The target is a bacterial acetyltransferase of the GNAT family.

Target sequence: MNKISMRRAQPSDVPALMDLLRQVNEVHFRGRPDLFRRATKYSADDVSATMSDDDRPIFVATDGSRVLAHIFCQVRDYRPNPLLQDIKTLYIDDVCVSDTTRGMGIGRIAMDWIFDWARSEGFYNVTLGVWECNPGARAFYEAVGMQVQETVMEKILR

Starting minibinder sequence: MQRLLRQLQRLLAELRANAETPALREILIRANQVVLEIEEIQARFGSQGGASPEMIREFARVRKAVRAFMDR

Structure prediction before any mutation:
């Protein structure tokens, strides 16, 4: 059995990252086709452009041969800010675990790792947005110890 | 996205012009708010918010330059 480990994404990972981006978009499209198109959040060229940016780290979970999950991050440094304390936040702008590995606990491994990594890097917190049309994701984030920070409310005007 | 990146580029030029003046902090606050706004667009829409690979690289470069003022 291969051990699961976390590392920074590298250029050879791009095809796997694109597949994971398609998987997460499909969930959102199926849940809210009035909002989402079938697309990927980033193109392959965009992912490649991002990989060298230390303020936008991309991490992957791997078993040594396959990319099983990804975490796209943004460093949000609020200093200076007239409203917020001197903190920095690791914002996760996309998380996807391959649907072929469901039930293997990859998501918890990845999230526990990113919490530890963020702590060691001096981040005050880790935050993300979760779409209500993906209720499994919300339950998962609560299970790994995340709490609601804010809510975006919607009124559809048809 | 192009509009916000252009705004950030102008604010970086203001930071450089005011590196030794009392205005620096206020300009930096404004620049960082634009950085955060661009980051929110990227987080919500990715490339579909109007960013090209070239714009993504340019934003990373400009953000790094702005953040260098935060350490002063």

All structures and binding effects described here come from prediction rather than measurement.

## Trial 1

Q: How does A43T+R67E compare with the starting design, the first baseline?

A: Predicted affinity falls. In the baseline, binder Ala43 on helix 2 rests against target Tyr91, and binder Arg67 on helix 3 forms a salt bridge with target Asp55. Glutamate may repel that aspartate, but the variant cannot be placed reliably, and either substitution could be responsible.

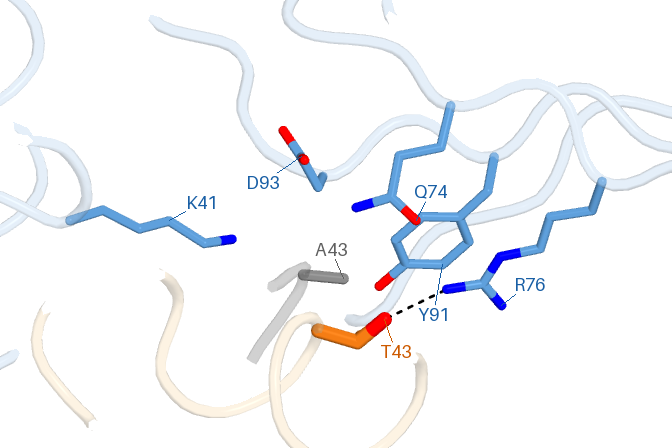
A43T near target Lys41, Arg76 and Tyr91, with the old side chain gray, the new one orange and target residues blue. Only one of the repeated predictions is pictured each time, with dashes for its possible hydrogen bonds; the text follows the consensus of the predictions, so the two can differ.

## Trial 2

Q: What does E39Y+A43F+Q48S do?

A: It underperforms in silico. Binder Glu39 on helix 2 originally contacts target Gln74, while binder Gln48, in a loop, only grazes the target. Aromatic rings at 39 and 43 might crowd the interface, though there is no dependable model of the complex to show it.

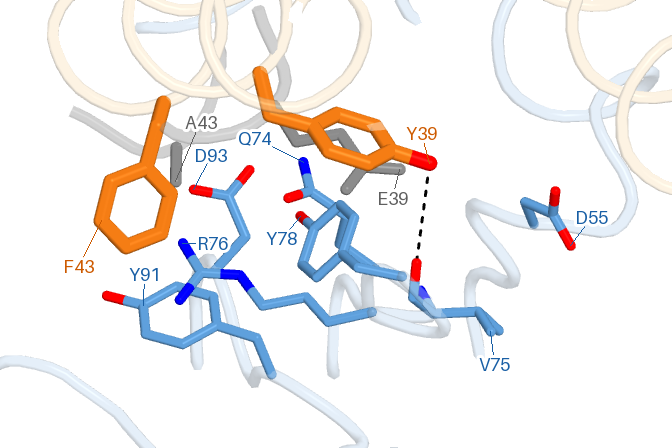
A43F and E39Y near target Gln74, Arg76, Tyr78 and Tyr91.

## Trial 3

Q: How does A43S+M70K fare?

A: Predicted affinity rises, making this the baseline. Binder Ser43 keeps alanine's contacts with target Lys41 and Tyr91 and adds a hydrogen bond to target Arg76. On helix 3, binder Met70 simply lay against target Asp77 and Arg79; lysine also hydrogen-bonds to their backbones and forms a salt bridge with Asp77. Both substitutions plausibly satisfy polar groups, so neither gets sole credit.

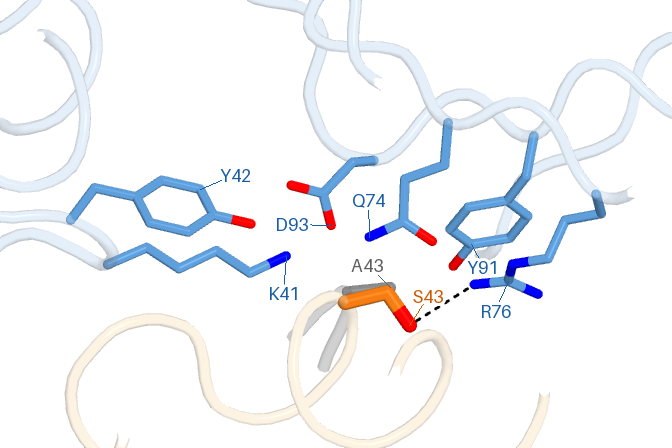
A43S beside target Lys41, Arg76 and Tyr91.

## Trial 4

Q: What follows from E40W+P53K+R67W?

A: The variant is expected to be a weaker binder. The tryptophans remove the salt bridges from binder Glu40 to target Arg76 and from binder Arg67 to target Asp55. Binder Trp67 lies against target Asp55, Val75 and Asp77, probably a poor exchange on an acidic surface. Binder position 53 touches target Asp45 either way.

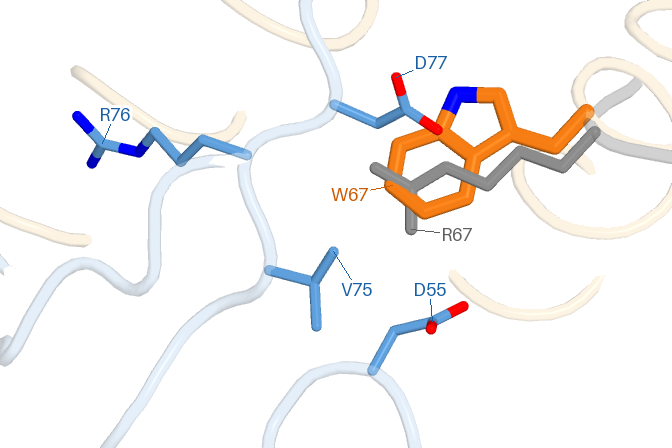
R67W beside target Asp55, Val75, Arg76 and Asp77.

## Trial 5

Q: What is the effect of R25Y+G46Y+S52Y?

A: Predicted affinity falls sharply. Binder Arg25 on helix 2 and binder loop residues Gly46 and Ser52 only brush the target, so their contacts do not explain the loss, and the variant's placement is uncertain. The loop may need glycine's backbone freedom.

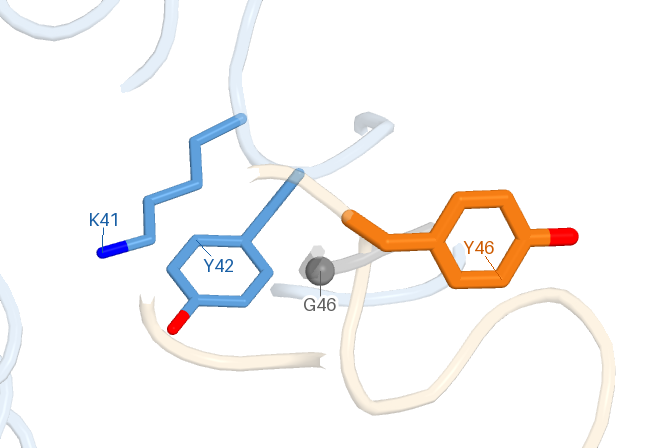
G46Y near target Lys41 and Tyr42.

## Trial 6

Q: How does G46N+R63A compare with the baseline?

A: It underperforms badly in silico, with no trustworthy bound arrangement. Binder Arg63 on helix 3 pairs with target Asp53 and Asp55, which alanine cannot do. That is a likely cause, although losing the loop glycine may contribute.

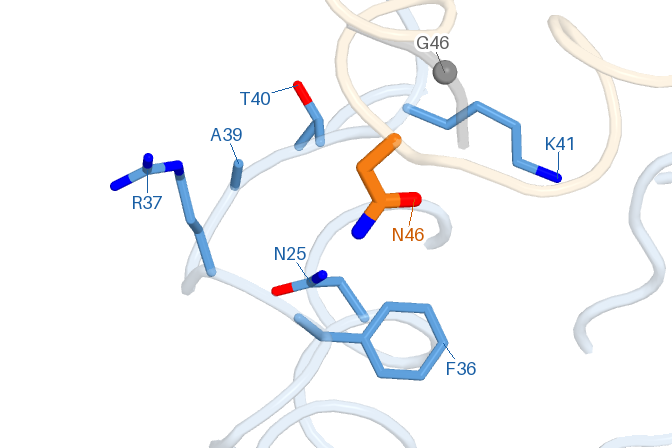
G46N near target Thr40 and Lys41, with the old binder overlaid on the new pose.

## Trial 7

Q: What happens with G46I+K70D?

A: A much weaker binder is expected. Aspartate puts a negative charge where binder Lys70 paired with target Asp77, and the loop again loses its glycine. Repulsion and loop strain are both possible, but the modelled complex is too uncertain to distinguish them.

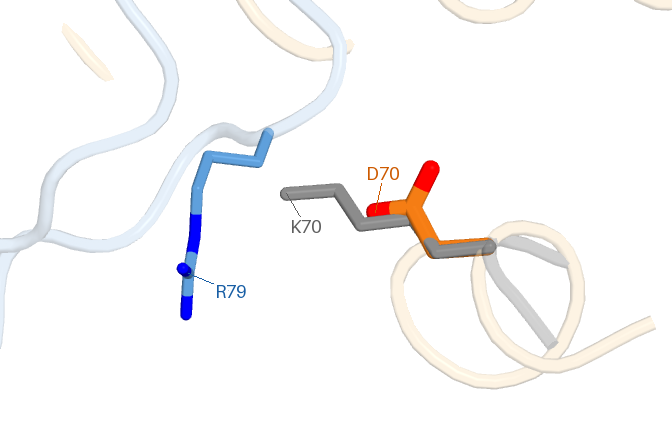
K70D near target Arg79, with the old binder overlaid on the new pose.

## Trial 8

Q: What does E39N do on its own?

A: Predicted affinity rises greatly, and Asn39 joins the baseline. Binder Glu39 had a salt bridge with target Arg76. Asparagine gives this up, settles against target Gln74 and makes a backbone hydrogen bond to it. A neutral residue seems to suit this site better, perhaps because the acidic target Asp55 is also nearby. A salt bridge is therefore not always worth keeping.

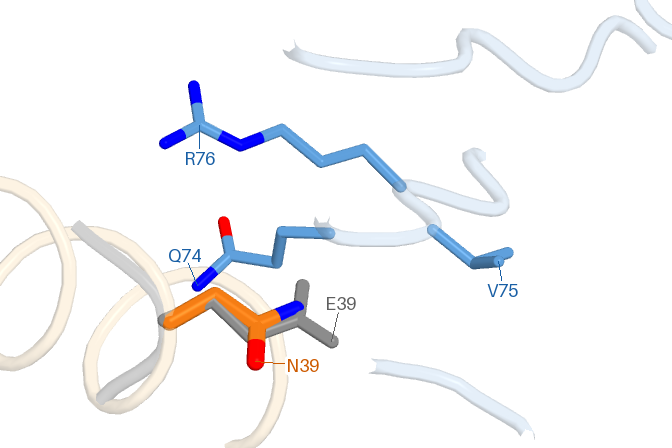
E39N beside target Gln74, Val75 and Arg76.

## Trial 9

Q: How does N39M fare?

A: Predicted affinity is about the same, so Asn39 stays. Binder Met39 preserves the contacts with target Gln74 and also touches target Val75. This suggests that the earlier gain owes more to removing glutamate than to asparagine's amide.

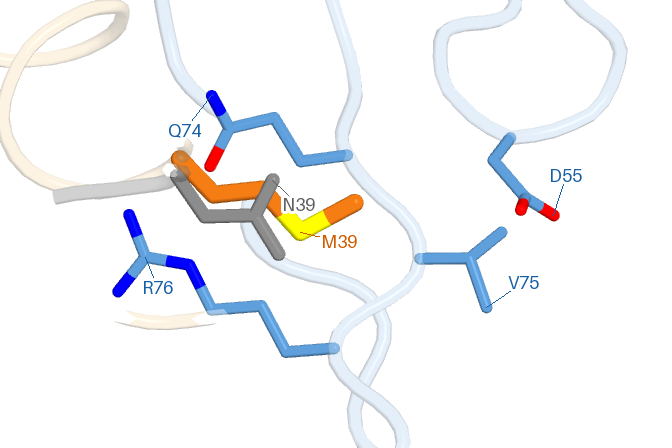
N39M near target Asp55, Gln74, Val75 and Arg76.

## Trial 10

Q: What comes of R25P+I29V+N39Q?

A: It roughly ties in silico, leaving the baseline unchanged. Binder Gln39 holds on to target Gln74 and adds a hydrogen bond to the backbone of target Val75. Earlier in helix 2, binder Pro25 makes no lasting contact, and binder Val29 touches target Pro80, whereas isoleucine also reached Pro82. Small effects may cancel, but position 39 again appears tolerant of neutral residues.

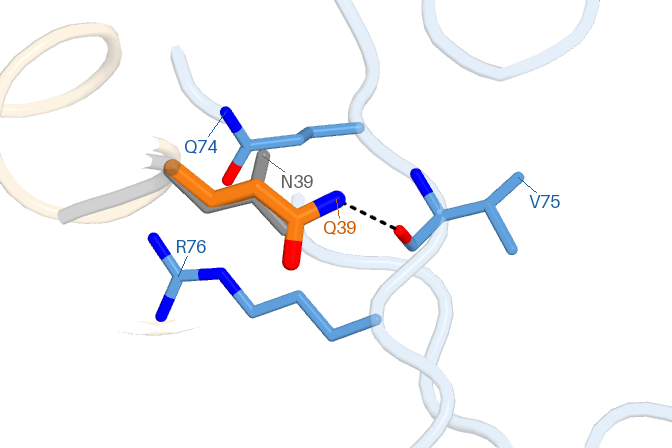
N39Q beside target Gln74, Val75 and Arg76.

## Trial 11

Q: What is the effect of R63E?

A: Predicted affinity falls steeply. Binder Glu63 finds a salt bridge with target Arg56, but arginine's bridges to target Asp53 and Asp55 are gone. This lone substitution isolates position 63, and the likely lesson is that the two aspartates need a positive partner.

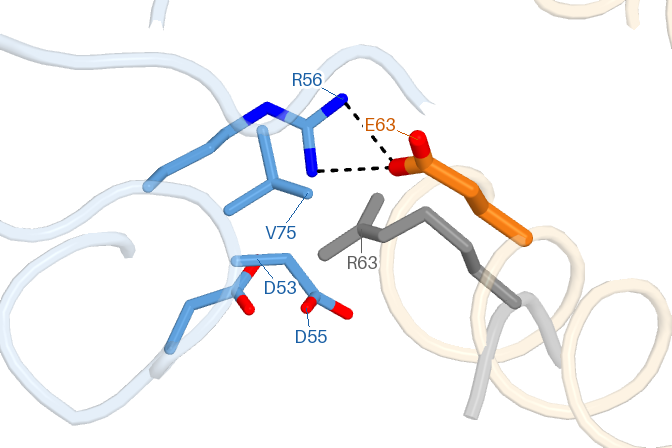
R63E among target Asp53, Asp55 and Arg56.

## Trial 12

Q: How does I29V+A51G+K70R compare with the baseline?

A: It outperforms in silico, and all three substitutions carry forward. Binder Arg70 retains the salt bridge to target Asp77 and reaches target Pro80, although it loses lysine's backbone hydrogen bonds and sits near the positive target Arg79. Binder Val29 here touches both target Pro80 and Pro82, while Gly51 in the binder's loop loses a marginal contact with target Asp46. Binder Asn32 also shifts from target Asp77 to Tyr78. A better fit along this target loop may explain the gain, but no single substitution can be credited.

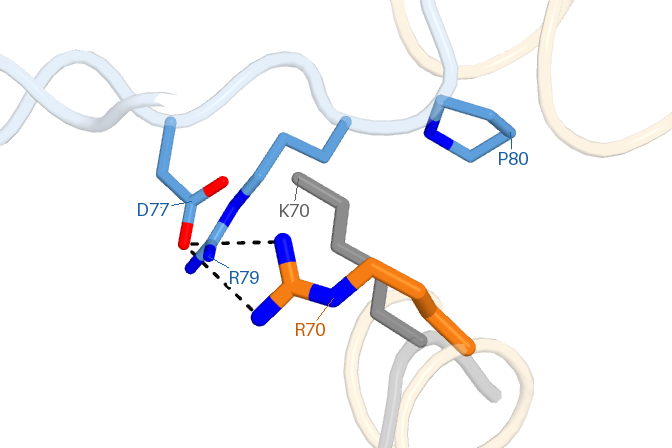
K70R beside target Asp77, Arg79 and Pro80.

## Trial 13

Q: What does V35W+R63H do?

A: The result is expected to be a far weaker binder. On helix 2, binder Trp35 keeps valine's contact with target Tyr78 and adds target Arg56. Binder His63 offers only a hydrogen bond to target Asp55 in place of the salt bridges. Histidine is shorter than arginine and mostly neutral, making it the likelier cause.

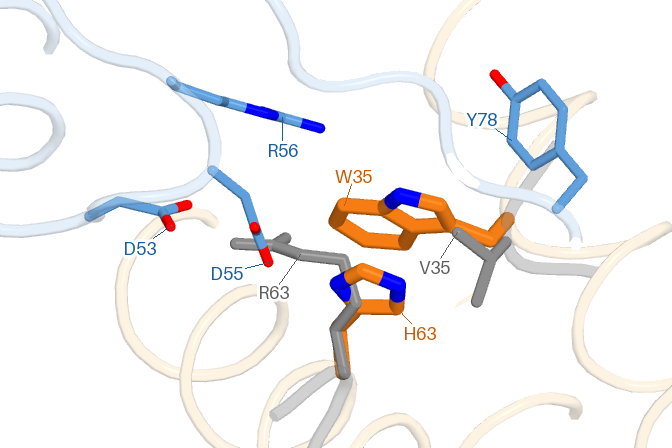
R63H and V35W near target Asp53, Asp55, Arg56 and Tyr78.

## Trial 14

Q: What happens with S47R?

A: Predicted affinity falls. In the binder's loop, Ser47 hydrogen-bonds to target Asp46 and to the backbones of target Lys41 and Ser43, while resting on target Tyr42. Arginine keeps the Lys41 bond and forms a salt bridge with Asp46, but loses the Tyr42 contact and the bond to target Ser43. The compact serine probably fits this site more closely.

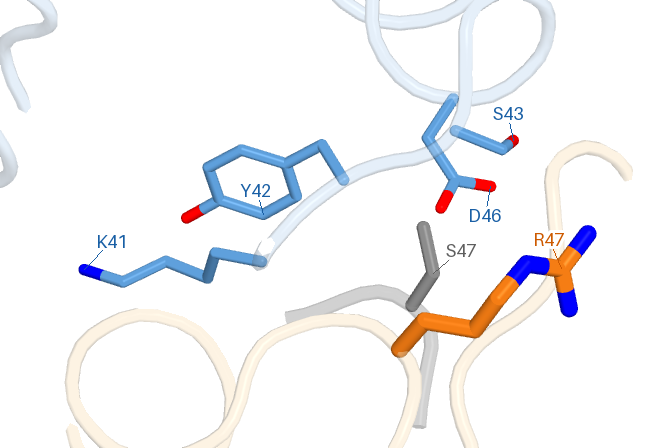
S47R beside target Lys41, Tyr42, Ser43 and Asp46.

## Trial 15

Q: How does L36V+R63A fare?

A: It underperforms by a wide margin in silico. Binder position 36 on helix 2 touches target Tyr78 with either side chain, whereas binder Ala63 has no persistent target contact. The lost salt bridges to target Asp53 and Asp55 are the probable explanation, this time with binder Gly46 intact.

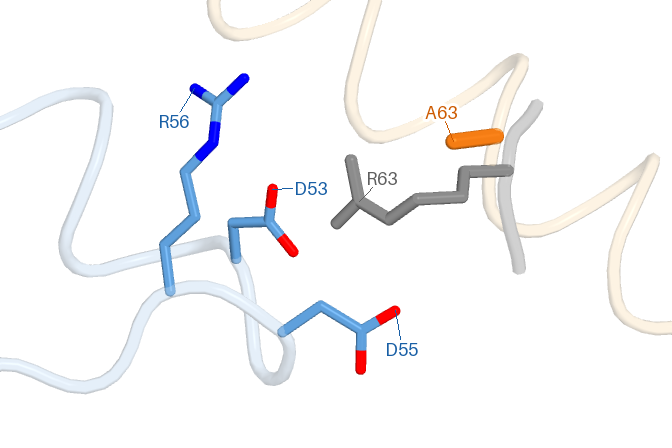
R63A near target Asp53, Asp55 and Arg56.

## Trial 16

Q: What does S43H do on its own?

A: A weaker binder is expected. Binder His43 gains hydrogen bonds to target Lys41, Tyr91 and Asp93, yet drops serine's bond to target Arg76. The new bonds may not repay the cost of burying a larger polar ring. A preference for small residues also fits the threonine and phenylalanine trials.

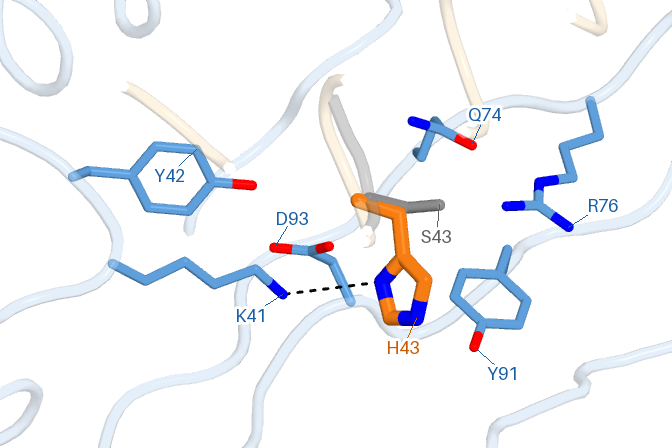
S43H among target Lys41, Arg76, Tyr91 and Asp93.

## Trial 17

Q: What follows from V29A+A60Q+R63M?

A: Predicted affinity falls heavily, and no reliable complex emerges. In the baseline, binder Val29 meets target Pro80 and Pro82, and binder Ala60 on helix 3 lies against target Asp53. Methionine at 63 offers length without charge, so lost salt bridges are again suspect, though the other substitutions may matter too.

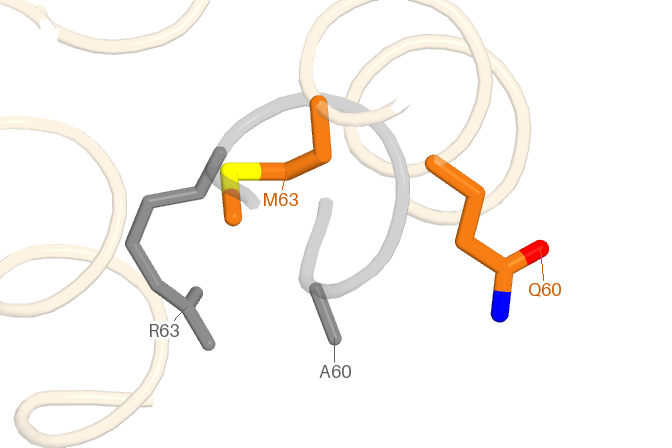
R63M and A60Q, with the old binder overlaid on the new pose and no target residue near enough to draw.

## Trial 18

Q: How does S47Q+R57K+R67A compare with the baseline?

A: It underperforms in silico. Binder Gln47 adds a hydrogen bond to the backbone of target Thr40 but loses the one to target Asp46. On helix 3, binder Lys57 touches target Ala49 as arginine did, while binder Ala67 gives up the salt bridge to target Asp55. Either lost interaction could account for the result.

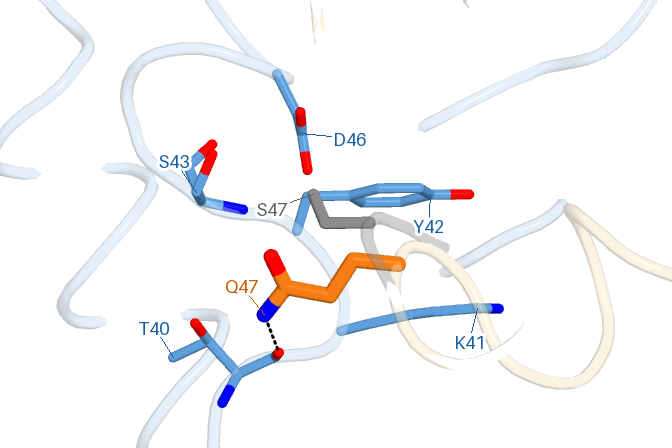
S47Q beside target Thr40, Lys41, Tyr42, Ser43 and Asp46.

## The best design

The trial 12 design is the overall best and is expected to be a much stronger binder than the start, from which it differs by I29V+E39N+A43S+A51G+M70R.

Final sequence: MQRLLRQLQRLLAELRANAETPALREILVRANQVVLEINEIQSRFGSQGGGSPEMIREFARVRKAVRAFRDR

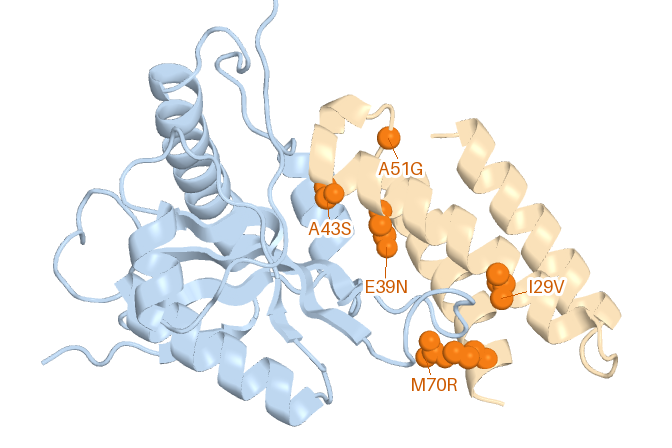
The final complex, with the target pale blue, the binder pale orange and side chains that differ from the start as orange spheres.

## What this target wants

The predictions favor positive side chains along binder helix 3, facing the target's aspartates. The clearest case is binder Arg63, which pairs with target Asp53 and Asp55: every design replacing it fares far worse. Evidence from combined substitutions also supports binder Arg67 opposite target Asp55, and arginine or lysine at 70 opposite target Asp77.

On binder helix 2, they favor a neutral residue at 39 against target Gln74, with asparagine, methionine and apparently glutamine comparable, and a small residue such as serine at 43. In the best model, binder Glu40 pairs with target Arg76, while binder Leu28, Val29, Asn32, Val35 and Leu36 cover the target loop from Tyr78 to Pro82. In the binder's own loop, the predictions favor Ser47 and, less certainly, Gly46, which is never changed alone.

They argue against glutamate at binder position 39, acidic or neutral replacements for the positive residues at 63, 67 and 70, and larger side chains at 43 or 47, even when these make new polar contacts.